User: A phenylalanine on a loop marks the binding site on my target, the ricin B lectin domain-containing protein from Mycena venus.

Target: MILSDFQGNILDNSFANPKFPPIANNAVIGQSPNSPPTGTGQQWMWRTANATLGTLSIQNAVNGVWLSYPGATNPDQLSSFVGATTQLSQSQALAFRLFCSDTENSTYIAERESGFMLTSWPAEIGSPTTPVTYDGGALRPEQLWTFEYQPSA

Starting minibinder: RRIRIRREGFREFIRLLIRVMADDDADRDDYARLQEAFEGVFEDDVSDIDQARFNTVFAQYRPSFLRAQDPDASDEERDEEADALLDLILRKLR

Co-folded model of the target and the binder:
């Protein structure tokens, strides 16, 4: 799937390359859409984290890394000042709960323990990129993600 | 506060990054060397949190930086560009 923010940027595994070894703590940002976004670091997959609790992890389709947070994770450190990063295994991935909105194919993506939401910040004028962080939820437009599945055809 | 970067390590990484990204024939060993060089950018006392803060800003400016590079630049010119990028990133993190 492709995850679009309120301003039309795409959740992007920033340095995803099939030839580049996957690394931990690589930045995940909001980036202008690739043409096409499929087969690039802009393609992600929902993965079950805990079926009983109904939580999901998010895995990159290009190199199999997981949407997460830097290795010394602490609930007090989930903040707007620290960007989302990759981790190499699902055990190191954040687990999320989805809160669907009234808008079709749109959801808030909240970390299951803290409730902090995946947030894309407004881009500076003329910038094609923005930081993506985990910020205290208030159900703001910056925290609403539109998802689109790419058909196999 | 201040993220401690090995300036010569960053210069070496940038020179390698420019070469590898411009080379259509770059192979797995070239990308492995690039990853190894990147690991040498941070001083040993830099936390994963601070590395992530640096990496987010670097990722935001990296595409524009690479597009602006002169393919005929000398190593000295490459190092000057790397220093300027590093100073920009560190200013954004203050």

How do they meet?

Model: The binder's Leu17, Met21, Leu34 and Arg62 gather around that phenylalanine, target Phe15. Binder helix 2 also reaches target Phe20, while helix 3 runs past target Pro70, Val82, Asn25, Ile29 and Thr129. All structures and outcomes here are computed, and none has been checked by experiment.

User: Does combining Y31F, Q60L and I89L improve binding, or is it a liability?

Model: It improves predicted binding, and this mutant becomes the current lead. In helix 3, binder Leu60 keeps the glutamine's backbone hydrogen bond to target Thr129 and its packing against Thr129 and Thr130, and adds Ile29 and Pro131. Leucine plausibly suits those nonpolar neighbours. Binder Phe31 keeps the tyrosine's partners, and Leu89 makes no lasting contact. Elsewhere, binder Tyr61 gains a hydrogen bond to target Glu124, while binder Leu34 and Thr56 lose some packing. No single change can take the credit.

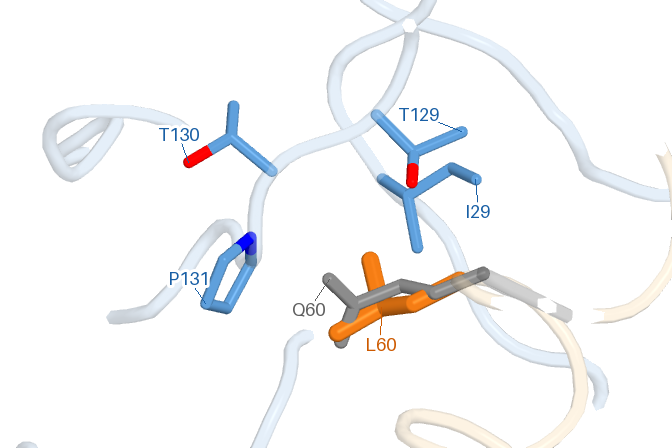
Q60L, with the old side chain gray, the new one orange, and target Ile29, Thr129, Thr130 and Pro131 blue. Each close-up shows one of several predicted models, with close polar atoms joined by dashes; the description keeps to bonds found in a majority of the models.

User: Tell me whether adding R53Y and K92Q to the current lead gains or loses affinity.

Model: It loses a great deal of predicted affinity. In the lead, binder Arg53 rests on target Val82, and binder Lys92 forms a salt bridge with target Glu124. Both changes remove a positive charge, but the mutant cannot be placed reliably on the target, so the cause is uncertain.

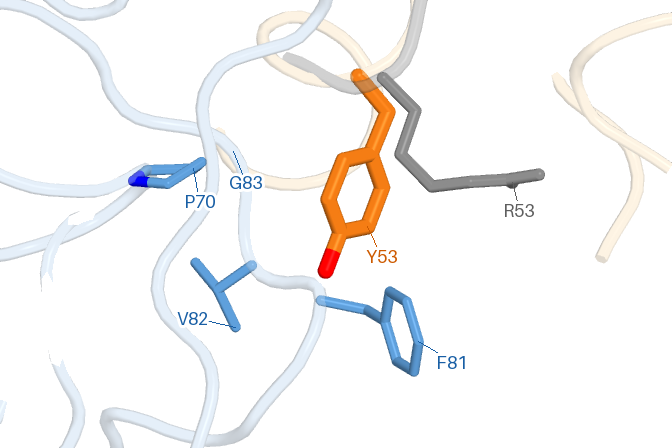
R53Y near target Pro70, Phe81, Val82 and Gly83.

User: My colleague thinks the Q35D, L60I, R62I mutant binds more poorly than the current lead. Is that true?

Model: Yes, it is predicted to bind far more poorly, with no dependable bound arrangement. Isoleucine cannot offer the side-chain hydrogen bonding of binder Arg62, which bonds to target Ser14. Aspartate puts a charge where binder Gln35 meets target Phe20 and Ile23, and L60I reshapes the side chain facing target Ile29. Any of these could contribute.

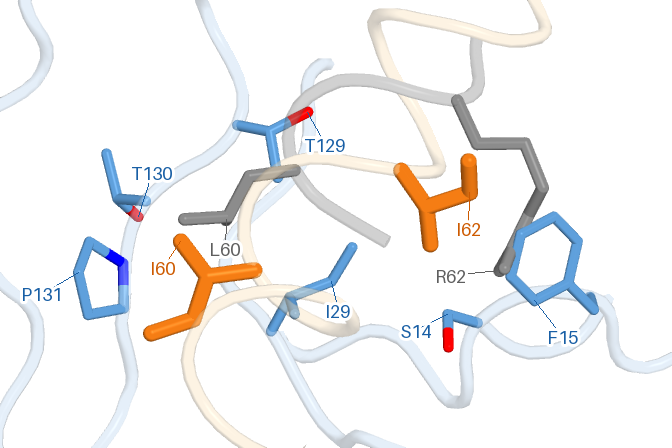
L60I and R62I with target Ser14, Phe15, Ile29 and Thr129 to Pro131.

User: Do I49L, A52V and K92Y help binding or hinder it?

Model: They hinder it severely in the prediction, leaving the binder's position unresolved. Binder Ile49 and Ala52 both lie against target Pro70 in the lead, so a bulkier valine may crowd that ring. Tyrosine also cannot form the salt bridge to target Glu124.

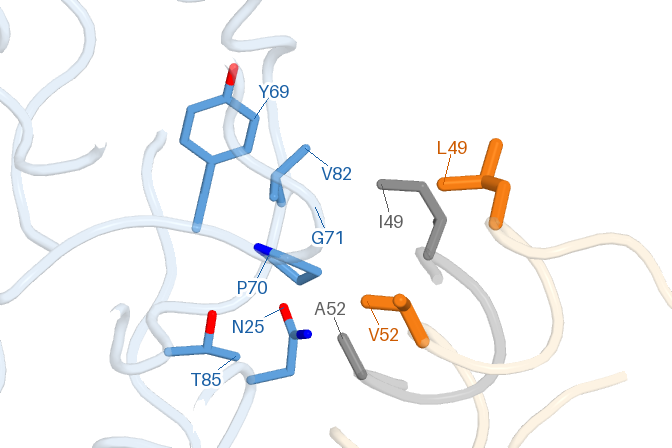
A52V and I49L near target Asn25, Tyr69, Pro70 and Val82.

User: Does the N55Y, L60I, R67F mutant gain or lose affinity?

Model: Its computed affinity falls sharply, and no convincing complex emerges. In the lead, binder Asn55 hydrogen bonds to the backbone of target Asn25, a job for which tyrosine is probably too long. Binder Arg67 only grazes target Pro128. L60I again comes with other changes, so its share is unknown.

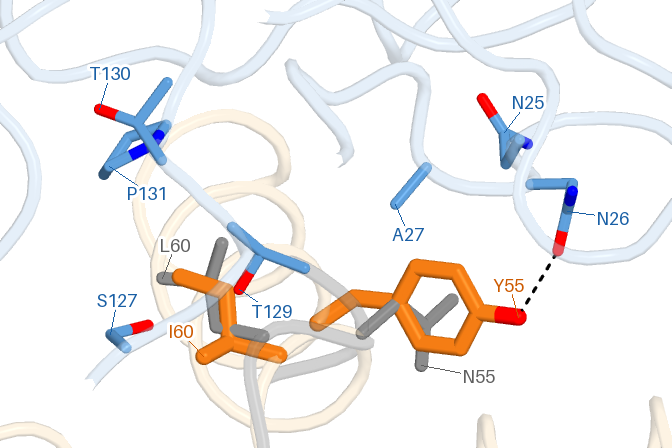
L60I and N55Y with target Asn25, Ala27, Thr129 and Pro131.

User: Is my colleague justified in expecting weaker binding from L17F, M21L and I49M?

Model: Yes, modelled binding is much weaker. Binder Leu17 and Met21, in helix 1, press against target Phe15 in the lead, and binder Ile49 against target Pro70. The replacements are all hydrophobic, which suggests that shape matters too, though there is no trustworthy structure to show where the fit fails.

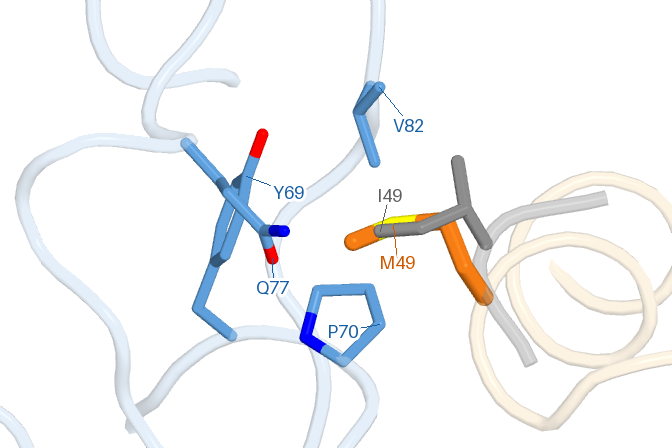
I49M beside target Tyr69, Pro70, Gln77 and Val82.

User: Are L34Y, I49Y and L60V together an improvement or a liability?

Model: A major predicted liability, with no settled placement on the target. Tyrosines add bulk and hydroxyl groups where binder Leu34 meets target Phe15 and binder Ile49 meets target Pro70. Valine may also be too short to cover the patch beneath binder Leu60.

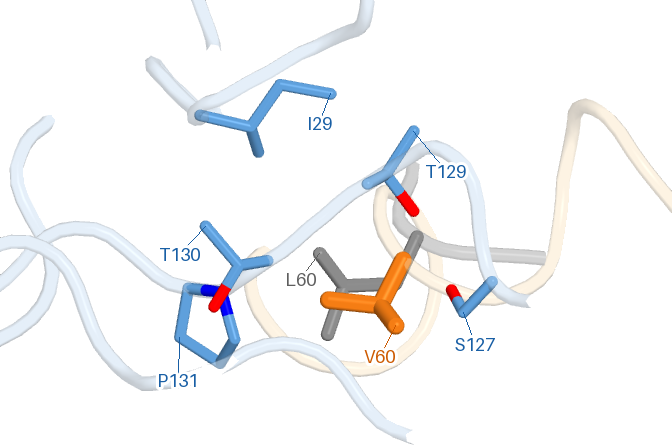
L60V with target Ile29, Ser127 and Thr129 to Pro131.

User: Tell me whether affinity rises or falls with A26I, F31L and L60F.

Model: It is expected to fall steeply. In the lead, binder Ala26 makes a backbone hydrogen bond to target Lys19, and binder Phe31 lies against target Asn17, Lys19 and Phe20. Removing that ring may loosen the packing, while adding one at binder position 60 may crowd it. The mutant's geometry is too uncertain to tell.

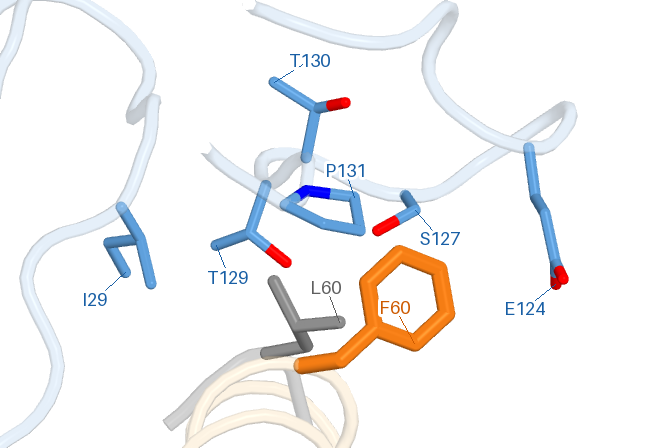
L60F near target Ile29, Glu124, Thr129 and Pro131.

User: My colleague suspects F31Y with L60R binds less well than the current lead. Do you agree?

Model: Yes, far less well by prediction, and without a clear binding mode. F31Y restores the starting tyrosine, while L60R puts a long, charged side chain where the binder's leucine covers target Ile29 and Pro131. That mismatch is a plausible cause, though it is not isolated.

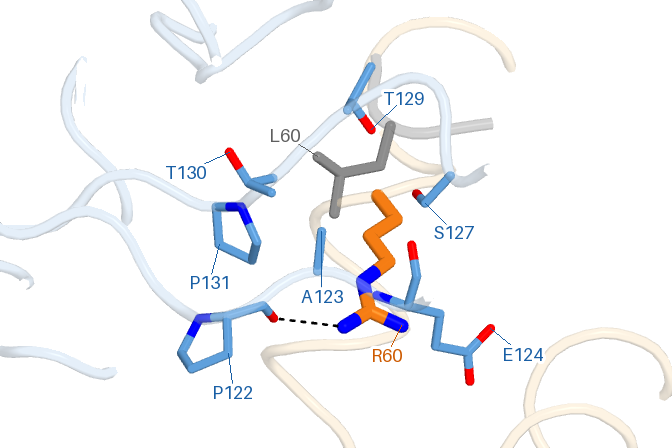
L60R near target Glu124, Ser127, Thr129 and Pro131.

User: Does R53D with S64N improve binding or harm it?

Model: It harms predicted binding greatly, and the binder finds no reliable seat. Binder Ser64 merely brushes target Pro128 in the lead, so suspicion falls more on binder Arg53. Aspartate reverses its charge and lacks the long carbon stem that can lie against target Val82.

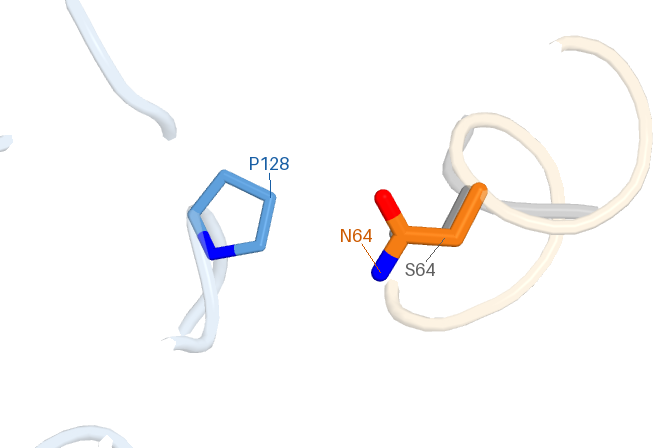
S64N laid onto the earlier design's pose, beside target Pro128.

User: Is affinity gained or lost with D24N and K92R?

Model: Much of the computed affinity is lost, and the complex is poorly defined. In the lead, binder Asp24 makes a backbone hydrogen bond to target Lys19, and binder Lys92 pairs with target Glu124. Both replacements could in principle keep those interactions, so the contacts do not explain this result.

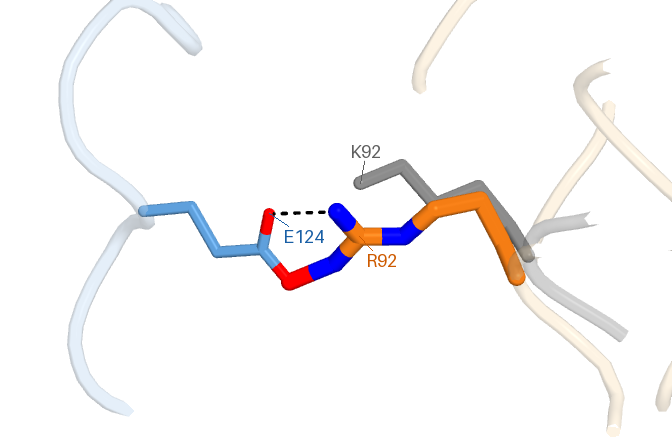
K92R beside target Glu124.

User: Is it true, as my colleague thinks, that D24P with A52G binds more poorly than the current lead?

Model: No, it is predicted to bind more strongly, and it becomes the current lead. Binder Pro24, in a loop, gives up the hydrogen bond to target Lys19 and only skims it. Binder Gly52 trades alanine's packing on target Pro70 for light contact with Asn25, Pro70 and Thr85. Nearby, binder Asp48 gains a backbone hydrogen bond to target Asn25, and binder Ile49 gains packing against target Tyr69. Glycine may let helix 3 settle closer, and proline may stiffen its loop, but their effects cannot be separated. Binder Tyr61 and Lys92 both let go of target Glu124, so those links appear dispensable.

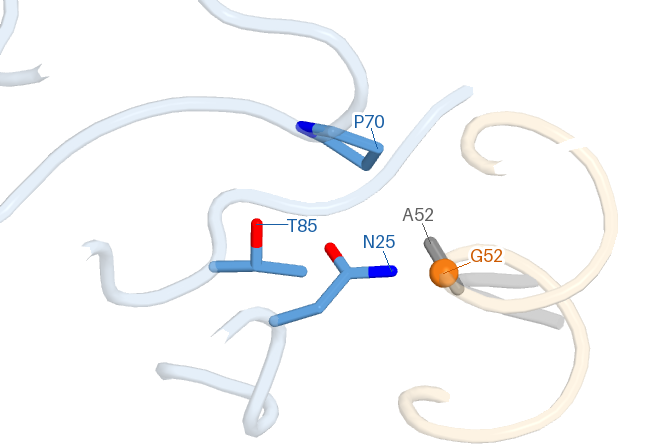
A52G with target Asn25, Pro70 and Thr85.

User: On this lead, are L17F, Q51E and F65L a benefit or a liability?

Model: A serious liability in the prediction, which yields no credible complex. Phenylalanine may fit target Phe15 less well than binder Leu17 does. Binder Gln51 hardly reaches target Asn25, and binder Phe65 has no stable target contact, although replacing it could disturb the binder's own fold.

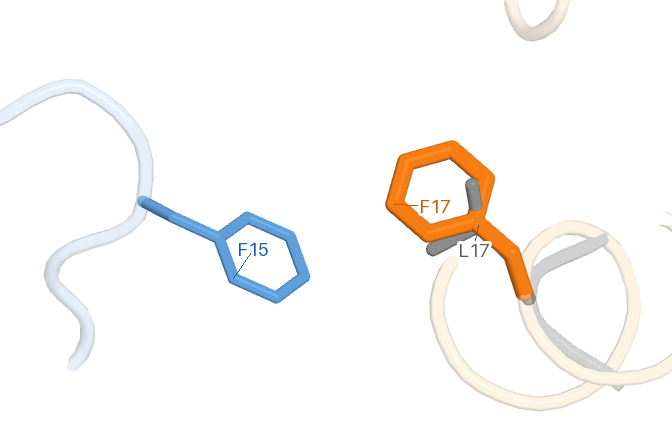
L17F laid onto the earlier design's pose, beside target Phe15.

User: Tell me whether the L17F, T56M mutant gains or loses affinity.

Model: It loses predicted affinity heavily. Binder Phe17 still meets target Phe15, and binder Met56 packs against target Ala27, Ile29 and Gly83, which threonine only brushes. However, binder Asp48 swaps its bond to target Asn25 for contact with Gly71, and binder Ile49 leaves target Tyr69 and Val82. The larger side chains may shift helix 3 out of place.

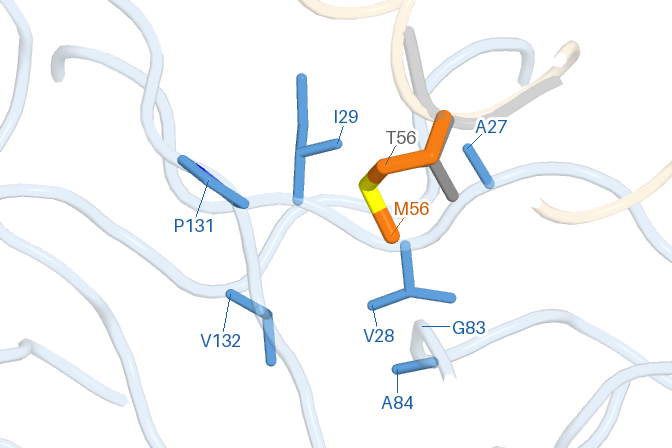
T56M among target Ala27, Ile29, Gly83, Ala84 and Pro131.

User: My colleague expects T56M with R78I to weaken binding. What is your opinion?

Model: The prediction agrees, by a wide margin. Binder Met56 again packs more fully than threonine, here against target Ala27, Ile29, Gly83 and Pro131, while binder position 78 has no lasting contact before or after. Methionine is the shared suspect in these two mutants, though the added contacts do not themselves explain the loss.

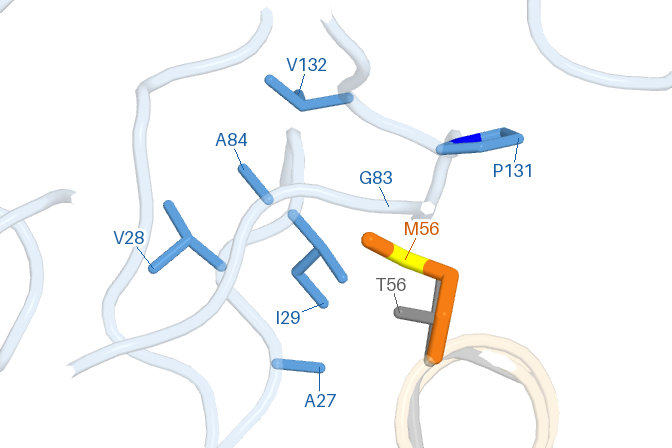
T56M with target Ala27, Val28, Ile29, Gly83 and Pro131.

User: Does L34Y with D70A improve binding, or work against it?

Model: It works strongly against modelled binding. Binder Leu34 sits against target Phe15, whereas the tyrosine holds no consistent target contact. Binder position 70, in a loop, makes none either way. The likelier explanation is that a large ring with a polar tip cannot fill leucine's place.

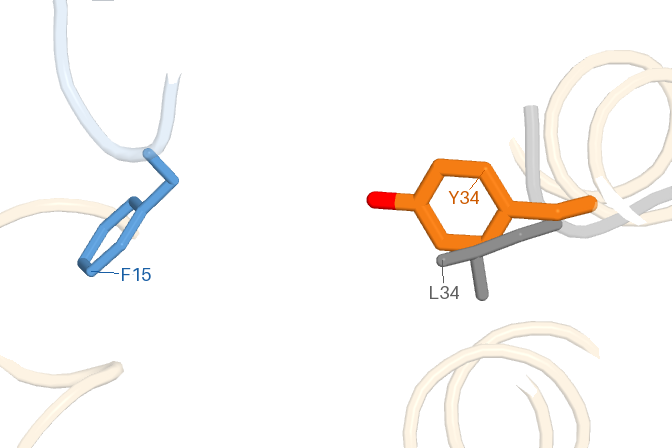
L34Y beside target Phe15.

User: Which way does affinity move with F31Y, T56E and R62A?

Model: Far down, as computed, and the bound orientation is uncertain. Alanine removes the side chain with which binder Arg62 engages target Ser14 and Phe15. Glutamate at binder position 56 brings a charge toward nonpolar target Ala27 and Ile29, and F31Y adds a hydroxyl near target Lys19 and Phe20. Each may play a part.

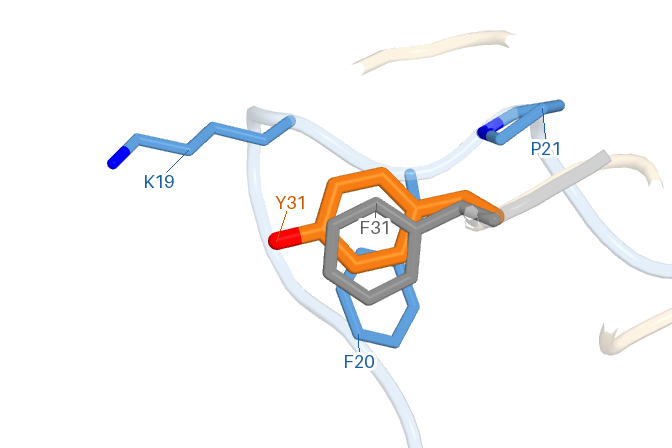
F31Y laid onto the earlier design's pose, with target Lys19, Phe20 and Pro21.

User: Does the A22D, F31Y, T56S mutant bind more poorly than the current lead, as my colleague believes?

Model: Yes, its predicted binding is much poorer. Binder Tyr31 gains packing and a hydrogen bond with target Asn17, but binder Leu34 loses its hold on target Phe15. Binder Ser56 touches the target as lightly as threonine does, and binder position 22 stays out of steady contact. The new bond may not repay the lost packing, though no one change can be blamed.

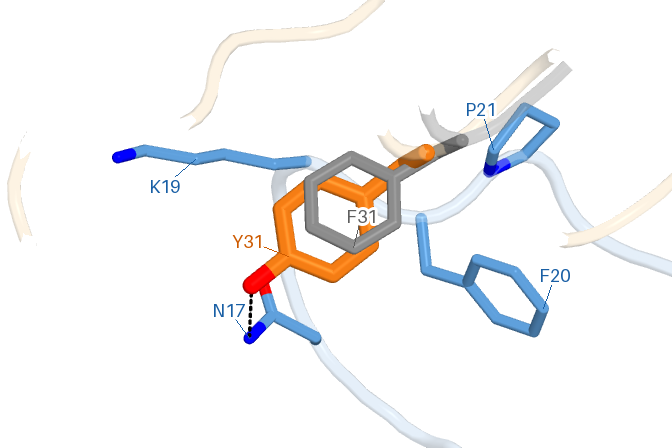
F31Y with target Asn17, Lys19, Phe20 and Pro21.

User: Which design is best overall?

Model: The one carrying D24P, Y31F, A52G, Q60L and I89L. Its interface is confidently modelled, and it is predicted to bind far better than the start.

Its sequence: RRIRIRREGFREFIRLLIRVMADPDADRDDFARLQEAFEGVFEDDVSDIDQGRFNTVFALYRPSFLRAQDPDASDEERDEEADALLDLLLRKLR

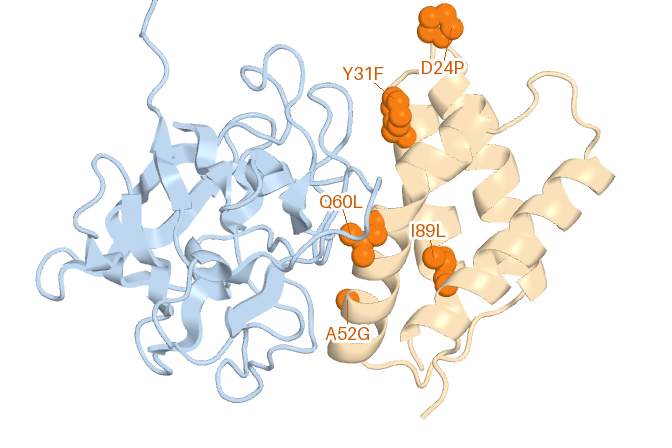
The whole final complex, with the target pale blue, the binder pale orange and the side chains that differ from the start as orange spheres.

User: What does this target want from a binder?

Model: The predictions favor a closely fitted hydrophobic cradle for target Phe15 and Phe20, built from binder Leu17, Met21, Phe31 and Leu34, with binder Arg62 lying against target Phe15 and hydrogen bonding to Ser14.

Along helix 3, they favor leucine at binder position 60, covering target Ile29 and Thr129 to Pro131, beside the small binder Ala59. Binder Ile49 and Arg53 supply carbon-rich surfaces around target Val82, with the isoleucine also reaching target Tyr69 and Pro70. Binder Asn55 and Asp48 provide hydrogen bonds to target Asn25. Binder positions 52 and 56 fare best with glycine and threonine, respectively.

Because the changes come in groups, these preferences are inferences. With that caution, the predictions favor avoiding aromatic rings at binder positions 17 and 34, extra bulk at 52 and 56, and replacement of binder Arg53, Leu60 or Arg62. They also favor preserving the fit across the whole site over adding a contact at one spot.